Researcher: The target is a PcfJ domain-containing protein from Mannheimia haemolytica: MMRLTKHFYLLSTSWSSPIDICYINEIEFQPLTTGQMLFDEGQRMRHCIFTYIDICSEGRYLAFSVKIANESATLGLIKHRGNWKIEQFRYACNIAVCEPMILAAAQKLCKLLNKQSALPQN

The starting binder is this nanobody, with both chains numbered sequentially: QVQLQESGGGLVQAGGSLRLSCAASGSTISDYNLGWYRQAPGKLRELVAAISKYGLTYYADSVKGRFTISRDNAKNTVYLQMNSLKAEDTAVYYCNADRLSPGGRYDYWGQGTQVTVSS

In silico complex, binder last:
């Protein structure tokens, strides 16, 4: 009973992304902004990204569903000392993304996010 | 350092049951997300079931309704109850413990235990 209630609560948790769906080098980056989206990504990609709902909701982690032609990957960014960094970038079944052009696109995404974080407030 | 040791694997008839155990040592597992993965010959290692440090569970579609993951933090152990076993469940099963911190990921794996389902 408590597990089912906690499961529902965690999946309904949501958080904002500083950036919406975007395309870099023809690679689609879709932010995952709810517990249900993380759960569905983990189901589709056969990994455990949903276990990070808590740190996503705290603004310390941001995950993306990534589409590269006929391939899919999951990108995880972690916030360290105010800056986003790539934490993991994996194809289905936890196979590391190693292609330099794809990694460069993910690095460019990090730069965009960090540029937004550095913008002055009134 | 966390060391993980799987046990409970073996040969079982289709339709039968097995309970896998993974005992952790070197650190408590209470802050870790835990999982069971499997790898059959010629196939990629796949997540079978996972349980977060808060008790949120995940099951692969192929095992949903048949397998149950649980954790016992007091015994520093994670379990996989496998019921209604099928030939396709034949694989080496690996225990995983993972914790993400600002300084990096702590990711530990057991050596694996063989499960063989005979038809």
């Amino acid at each position: 009973m408590m597990r089912l209630t906690k499961h529902f609560y965690l999946l309904s948790t949501s958080w904002s992304s500083p950036i919406d769906i975007c395309y870099i080098n023809e690679i689609e980056f879709q932010p995952l902004t709810t517990g249900q989206m993380l759960f569905d990504e983990g189901q589709r990609m056969r990994h455990c990204i949903f276990t990070y709902i808590d740190i996503c909701s705290e603004g310390r982690y941001l995950a993306f569903s990534v589409k590269i032609a006929n391939e899919s990957a999951t990108l995880g960014l972690i916030k360290h000392r105010g800056n986003w960094k790539i934490e993991q970038f994996r194809y289905a079944c936890n196979i590391a993304v190693c292609e330099p052009m794809i990694l460069a696109a993910a690095q460019k995404l990090c730069k965009l996010l960090n540029k937004q974080s550095a913008l002055p407030q009134n | 350092q966390v060391q993980l040791q799987e046990s409970g694997g073996g040969l079982v008839q289709a339709g039968g049951s097995l309970r896998l155990s993974c005992a952790a040592s070197g650190s408590t597992i209470s802050d870790y997300n835990l999982g069971w993965y499997r790898q059959a010959p010629g196939k990629l290692r796949e997540l079978v079931a996972a349980i977060s440090k808060y008790g949120l569970t995940y099951y692969a579609d192929s095992v949903k309704g048949r397998f149950t993951i649980s954790r016992d933090n007091a015994k520093n152990t994670v379990y996989l109850q496998m019921n209604s076993l099928k030939a396709e469940d034949t694989a080496v099963y690996y225990c995983n413990a993972d914790r993400l911190s600002p300084g990096g990921r702590y990711d530990y794996w057991g050596q694996g235990t063989q499960v063989t389902v005979s038809s």

How does it sit?

Modeller: The binder's CDR2 lies against target helices, around H7, L10, F39 and F50 to D54. Its CDR3 reaches target Y52 and the strand residues Y61 and E87, while its framework meets the target's R46–H47 loop. The structures are models, and every effect on binding is likewise a prediction, not a measurement.

Researcher: What does the change Y58K do in the binder's CDR2?

Modeller: Predicted affinity falls. The tyrosine rests against target F39, G42, Q43 and F50, whereas with lysine the binder cannot be placed reliably. A charge probably suits this largely nonpolar patch poorly.

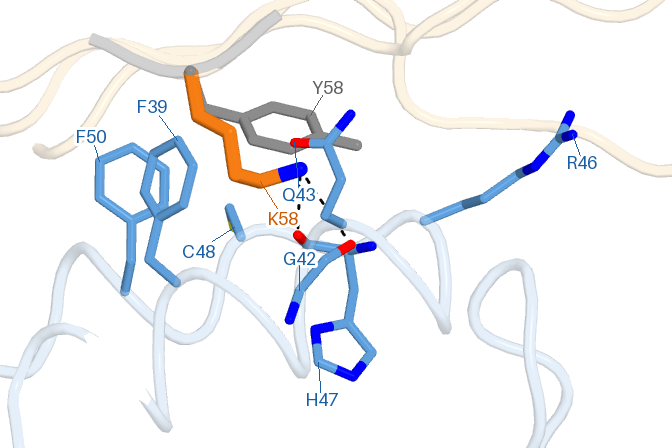
Y58K near target F39, G42, Q43 and F50, with the old side chain gray, the new one orange and target residues blue. Each close-up shows one of several predicted models, with close polar atoms joined by dashes; the text goes by what most predictions agree on, which may be fewer bonds.

Researcher: And K53R, also in CDR2?

Modeller: Predicted affinity holds about level. Either side chain forms a salt bridge with target D54, so the charge may matter more than the shape. The start remains the parent, the design each trial builds on and is compared with.

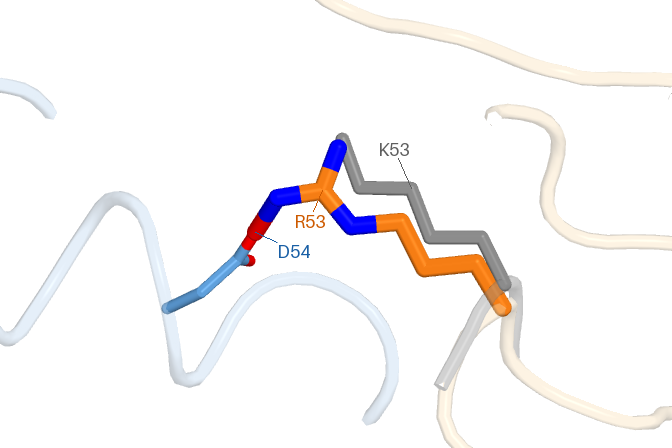
K53R beside target D54.

Researcher: What about L56D in the same loop?

Modeller: It lowers predicted affinity. The leucine nestles among target H7, L10 and F50, and aspartate leaves the pose uncertain. Stripping water from a carboxylate to fit it among such groups is likely costly.

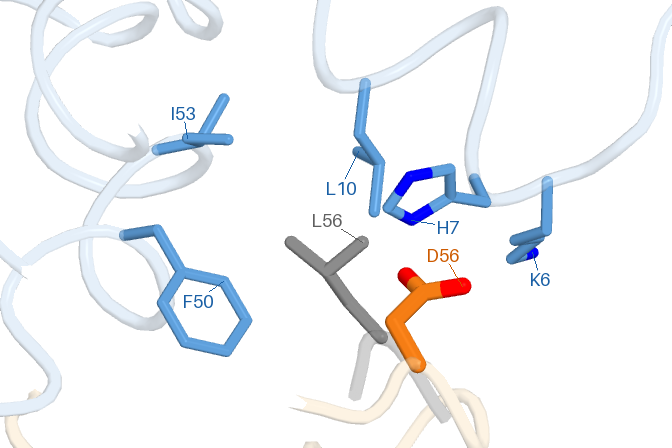
L56D near target H7, L10 and F50.

Researcher: How does S101F fare in CDR3?

Modeller: Predicted affinity is essentially unchanged. Serine only grazes target I78, and phenylalanine merely brushes I78 and R60. The ring seems to find no pocket, and the parent stays.

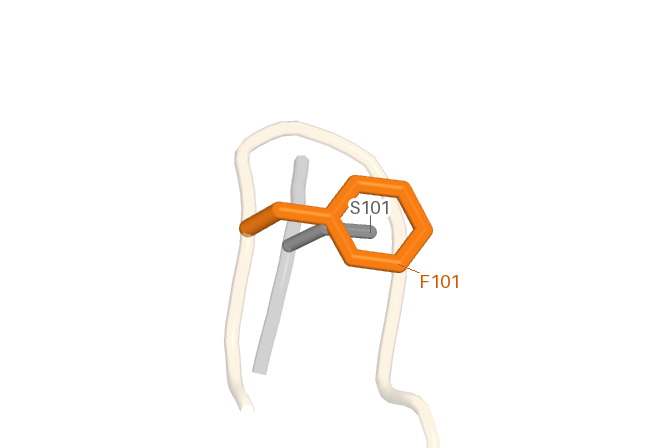
S101F, with no target residue close enough to be drawn.

Researcher: What happens with Y58L?

Modeller: Predicted affinity rises sharply, making this the parent. Leucine touches the same target residues as tyrosine, F39, G42, Q43 and F50, and binder L56 gains a backbone hydrogen bond to target H7, although binder Y54 loses one to target K6. A more compact hydrophobic group may let CDR2 settle better.

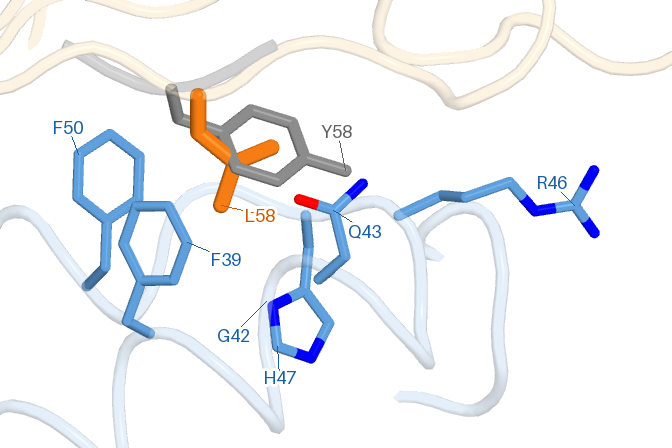
Y58L against target F39, G42, Q43 and F50.

Researcher: Take S52N, Y54W and S101A together.

Modeller: Predicted affinity falls steeply. Binder position 52 still meets target T51, and 101 stays peripheral. Tryptophan keeps the tyrosine's contact with target K6 and L10 but loses D54. That may contribute, though this trial cannot separate the changes.

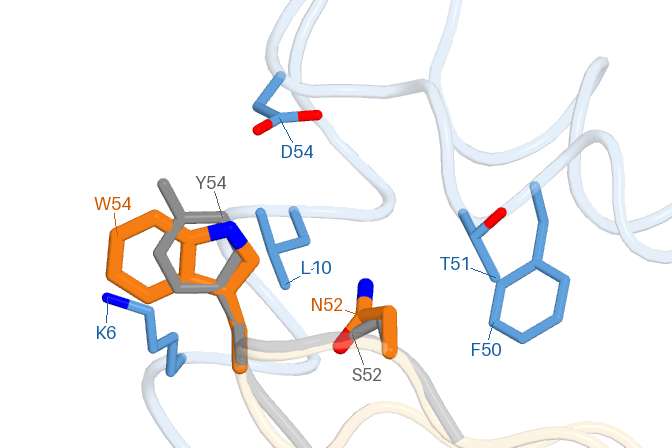
Y54W and S52N near target K6, L10, T51 and D54.

Researcher: And G55E with L56F and L58I?

Modeller: There is a large fall in predicted affinity, and no dependable pose. In the parent, binder G55 and L56 make backbone hydrogen bonds to target H7, while both leucines touch target F39 and F50. Added charge, extra bulk or altered branching could each disturb that fit.

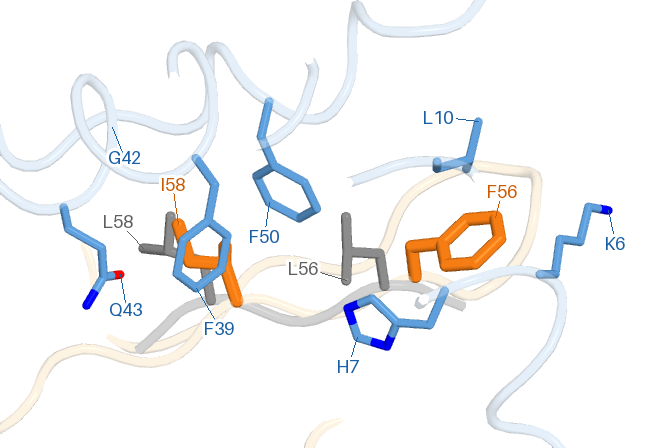
L56F and L58I near target H7, F39, Q43 and F50.

Researcher: What does N33H do in CDR1?

Modeller: Predicted affinity falls. Asparagine hydrogen-bonds to both the backbone and side chain of target T51, and histidine keeps only the backbone bond. The ring may be awkwardly large here.

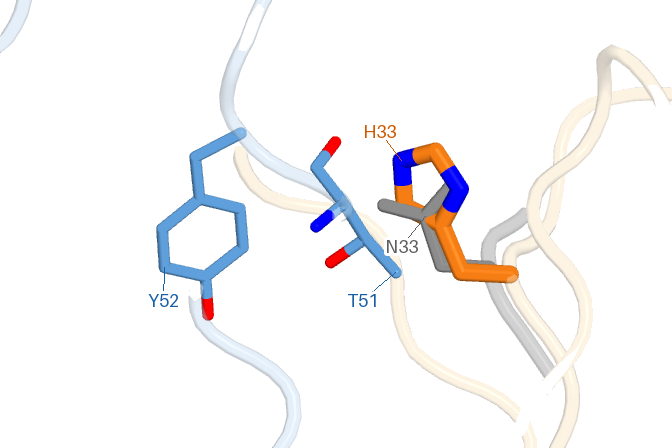
N33H beside target T51 and Y52.

Researcher: What about S52W alone?

Modeller: Predicted affinity drops a long way. Serine simply rests against target T51, while tryptophan also reaches L10, I53 and D54. However, binder Y54 stops nestling against target L10 and D54, and binder G55 loses its bond to target H7. The bulky ring appears to gain contacts by displacing its neighbours.

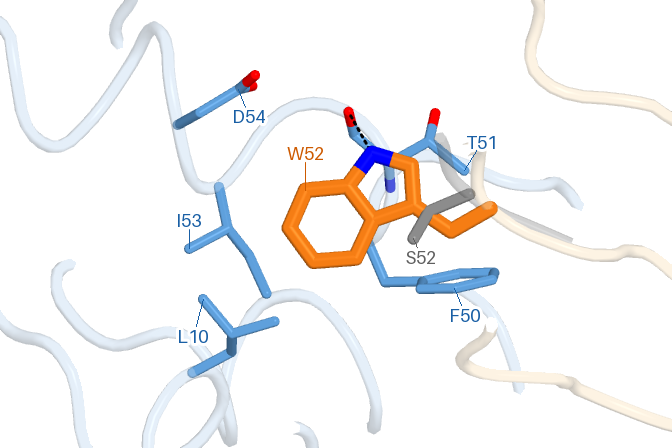
S52W among target L10, T51, I53 and D54.

Researcher: And D98G in CDR3?

Modeller: Predicted affinity goes down. Aspartate hydrogen-bonds to target Y52, whereas glycine makes no lasting contact, and binder L56 also loses its bond to target H7. The target's tyrosine hydroxyl probably benefits from an acceptor here.

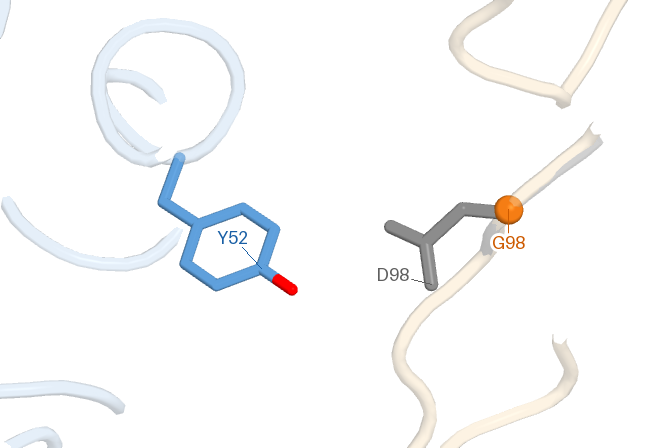
D98G beside target Y52.

Researcher: How do Y54E, L100A and S101D fare together?

Modeller: Predicted affinity falls heavily, and the binder adopts another pose. Its Y54 contacts with target K6, L10 and D54 vanish, as do its L100 contacts with target Y52, I55, Y61, I78 and E87. The new A100 and D101 only skim target T5. Losing hydrophobic surface in both loops is a plausible cause, but no change is isolated.

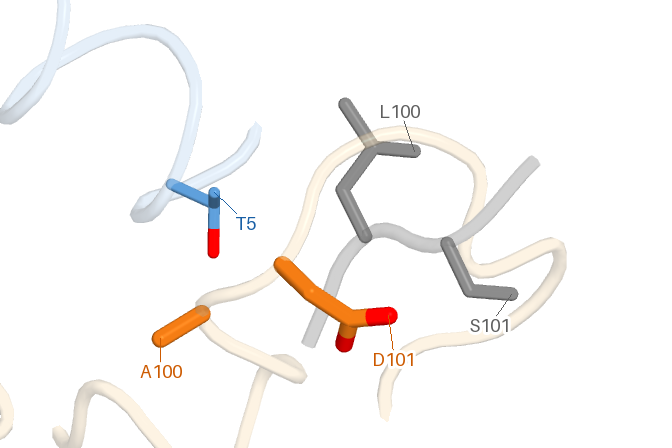
L100A and S101D near target T5, with the old binder laid onto the new pose.

Researcher: What does N33G do?

Modeller: Predicted affinity rises, and this becomes the parent. The contacts do not explain it: glycine gives up the hydrogen bonds to target T51, and binder G55 and D61 lose theirs to target H7 and Q43. Given the histidine result, less bulk here may matter more than hydrogen bonding.

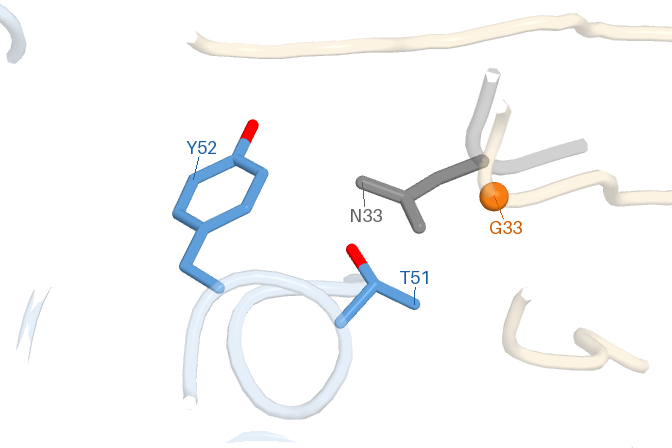
N33G beside target T51 and Y52.

Researcher: And L56D on this parent?

Modeller: Predicted affinity plunges, again without a trustworthy pose. Here the leucine lies against target H7, L11, F39 and F50. The same direction in both backgrounds suggests this site needs a nonpolar side chain.

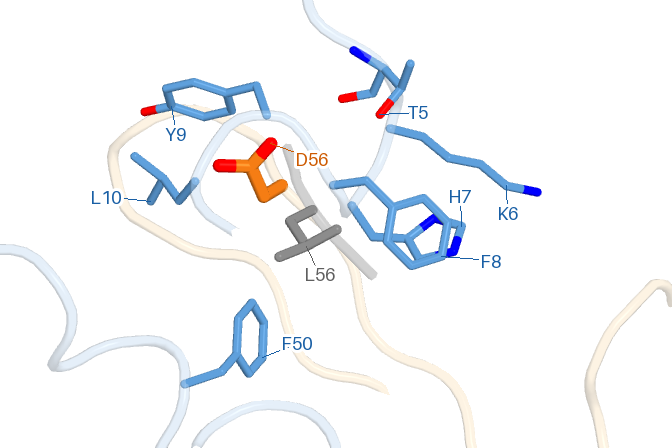
L56D near target H7, L10 and F50.

Researcher: What about R105T in CDR3?

Modeller: It brings a steep fall in predicted affinity. Arginine lies against target Y52, hydrogen-bonds to it and forms a salt bridge with target E87. Threonine keeps only a hydrogen bond to E87, so both reach and positive charge probably count.

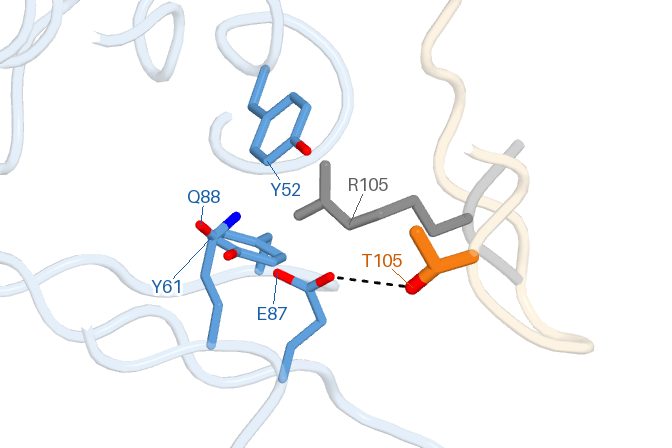
R105T near target Y52, Y61, E87 and Q88.

Researcher: Suppose tyrosine returns, with L58Y.

Modeller: Predicted affinity falls sharply. Leucine's fit against target F39, G42, Q43 and F50 gives way to an uncertain pose. Tyrosine does find a place in the starting design, so background may matter, but both comparisons favor leucine.

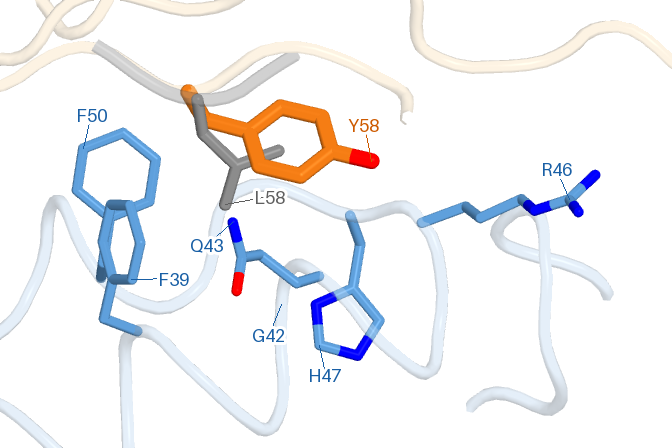
L58Y near target F39, G42, Q43 and F50.

Researcher: And L58V?

Modeller: Predicted affinity is far lower. Valine still touches target F39, Q43 and F50 but no longer reaches G42, and the binder's new contacts elsewhere do not compensate. The patch seems to select for length and shape as well as hydrophobicity.

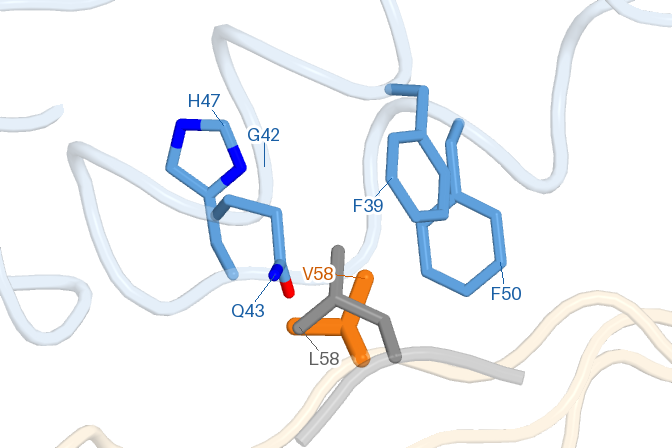
L58V near target F39, G42, Q43 and F50.

Researcher: What happens with G55T, D98E and S101T together?

Modeller: Predicted affinity rises, and all are carried forward. Where glycine only grazes target H7, binder T55 hydrogen-bonds to it through backbone and side chain. Binder E98 keeps aspartate's bond to target Y52, T101 stays marginal, and L100 loses contact with target E87. The H7 bonds are a plausible source of the gain, but no change can take sole credit.

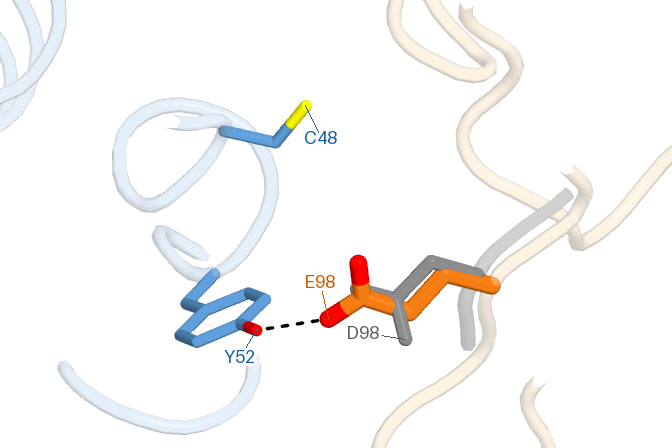
D98E near target C48 and Y52.

Researcher: Which design is best overall?

Modeller: That one, carrying N33G, G55T, Y58L, D98E and S101T. Its interface is modelled with confidence, and its predicted affinity is far above the start's. Its sequence is: QVQLQESGGGLVQAGGSLRLSCAASGSTISDYGLGWYRQAPGKLRELVAAISKYTLTLYADSVKGRFTISRDNAKNTVYLQMNSLKAEDTAVYYCNAERLTPGGRYDYWGQGTQVTVSS

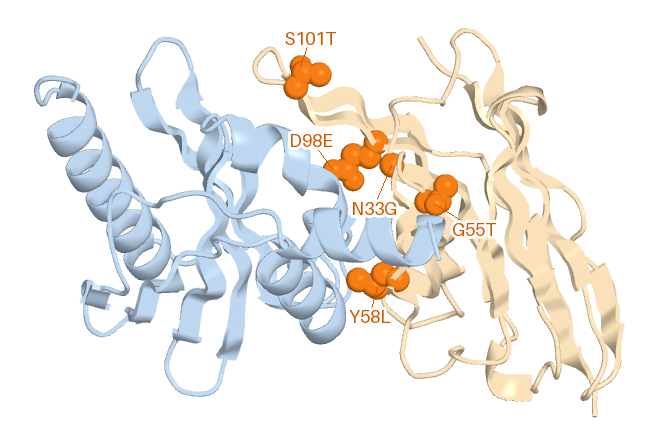
The final complex, with the target pale blue, the binder pale orange and side chains that differ from the start as orange spheres.

Researcher: So what does this target want from a binder?

Modeller: The predictions favor leucines at binder positions 56 and 58, covering the surface around target H7, F39 and F50. They favor an acceptor at binder 98 for target Y52, and arginine at 105 to reach both Y52 and target E87. Beside target T51, glycine at binder 33 and serine at 52 fare best, while lysine or arginine at binder 53 serves target D54. Binder Y54, T55 and L100 also belong to the preferred interface, though they are varied only in combinations, and position 101 appears to contribute little.

The predictions argue against aspartate at binder 56, against lysine, tyrosine or valine at 58, against rings at 33 or 52, and against cutting back 98 or 105. Here, a side chain's fit seems to matter more than how many contacts it makes.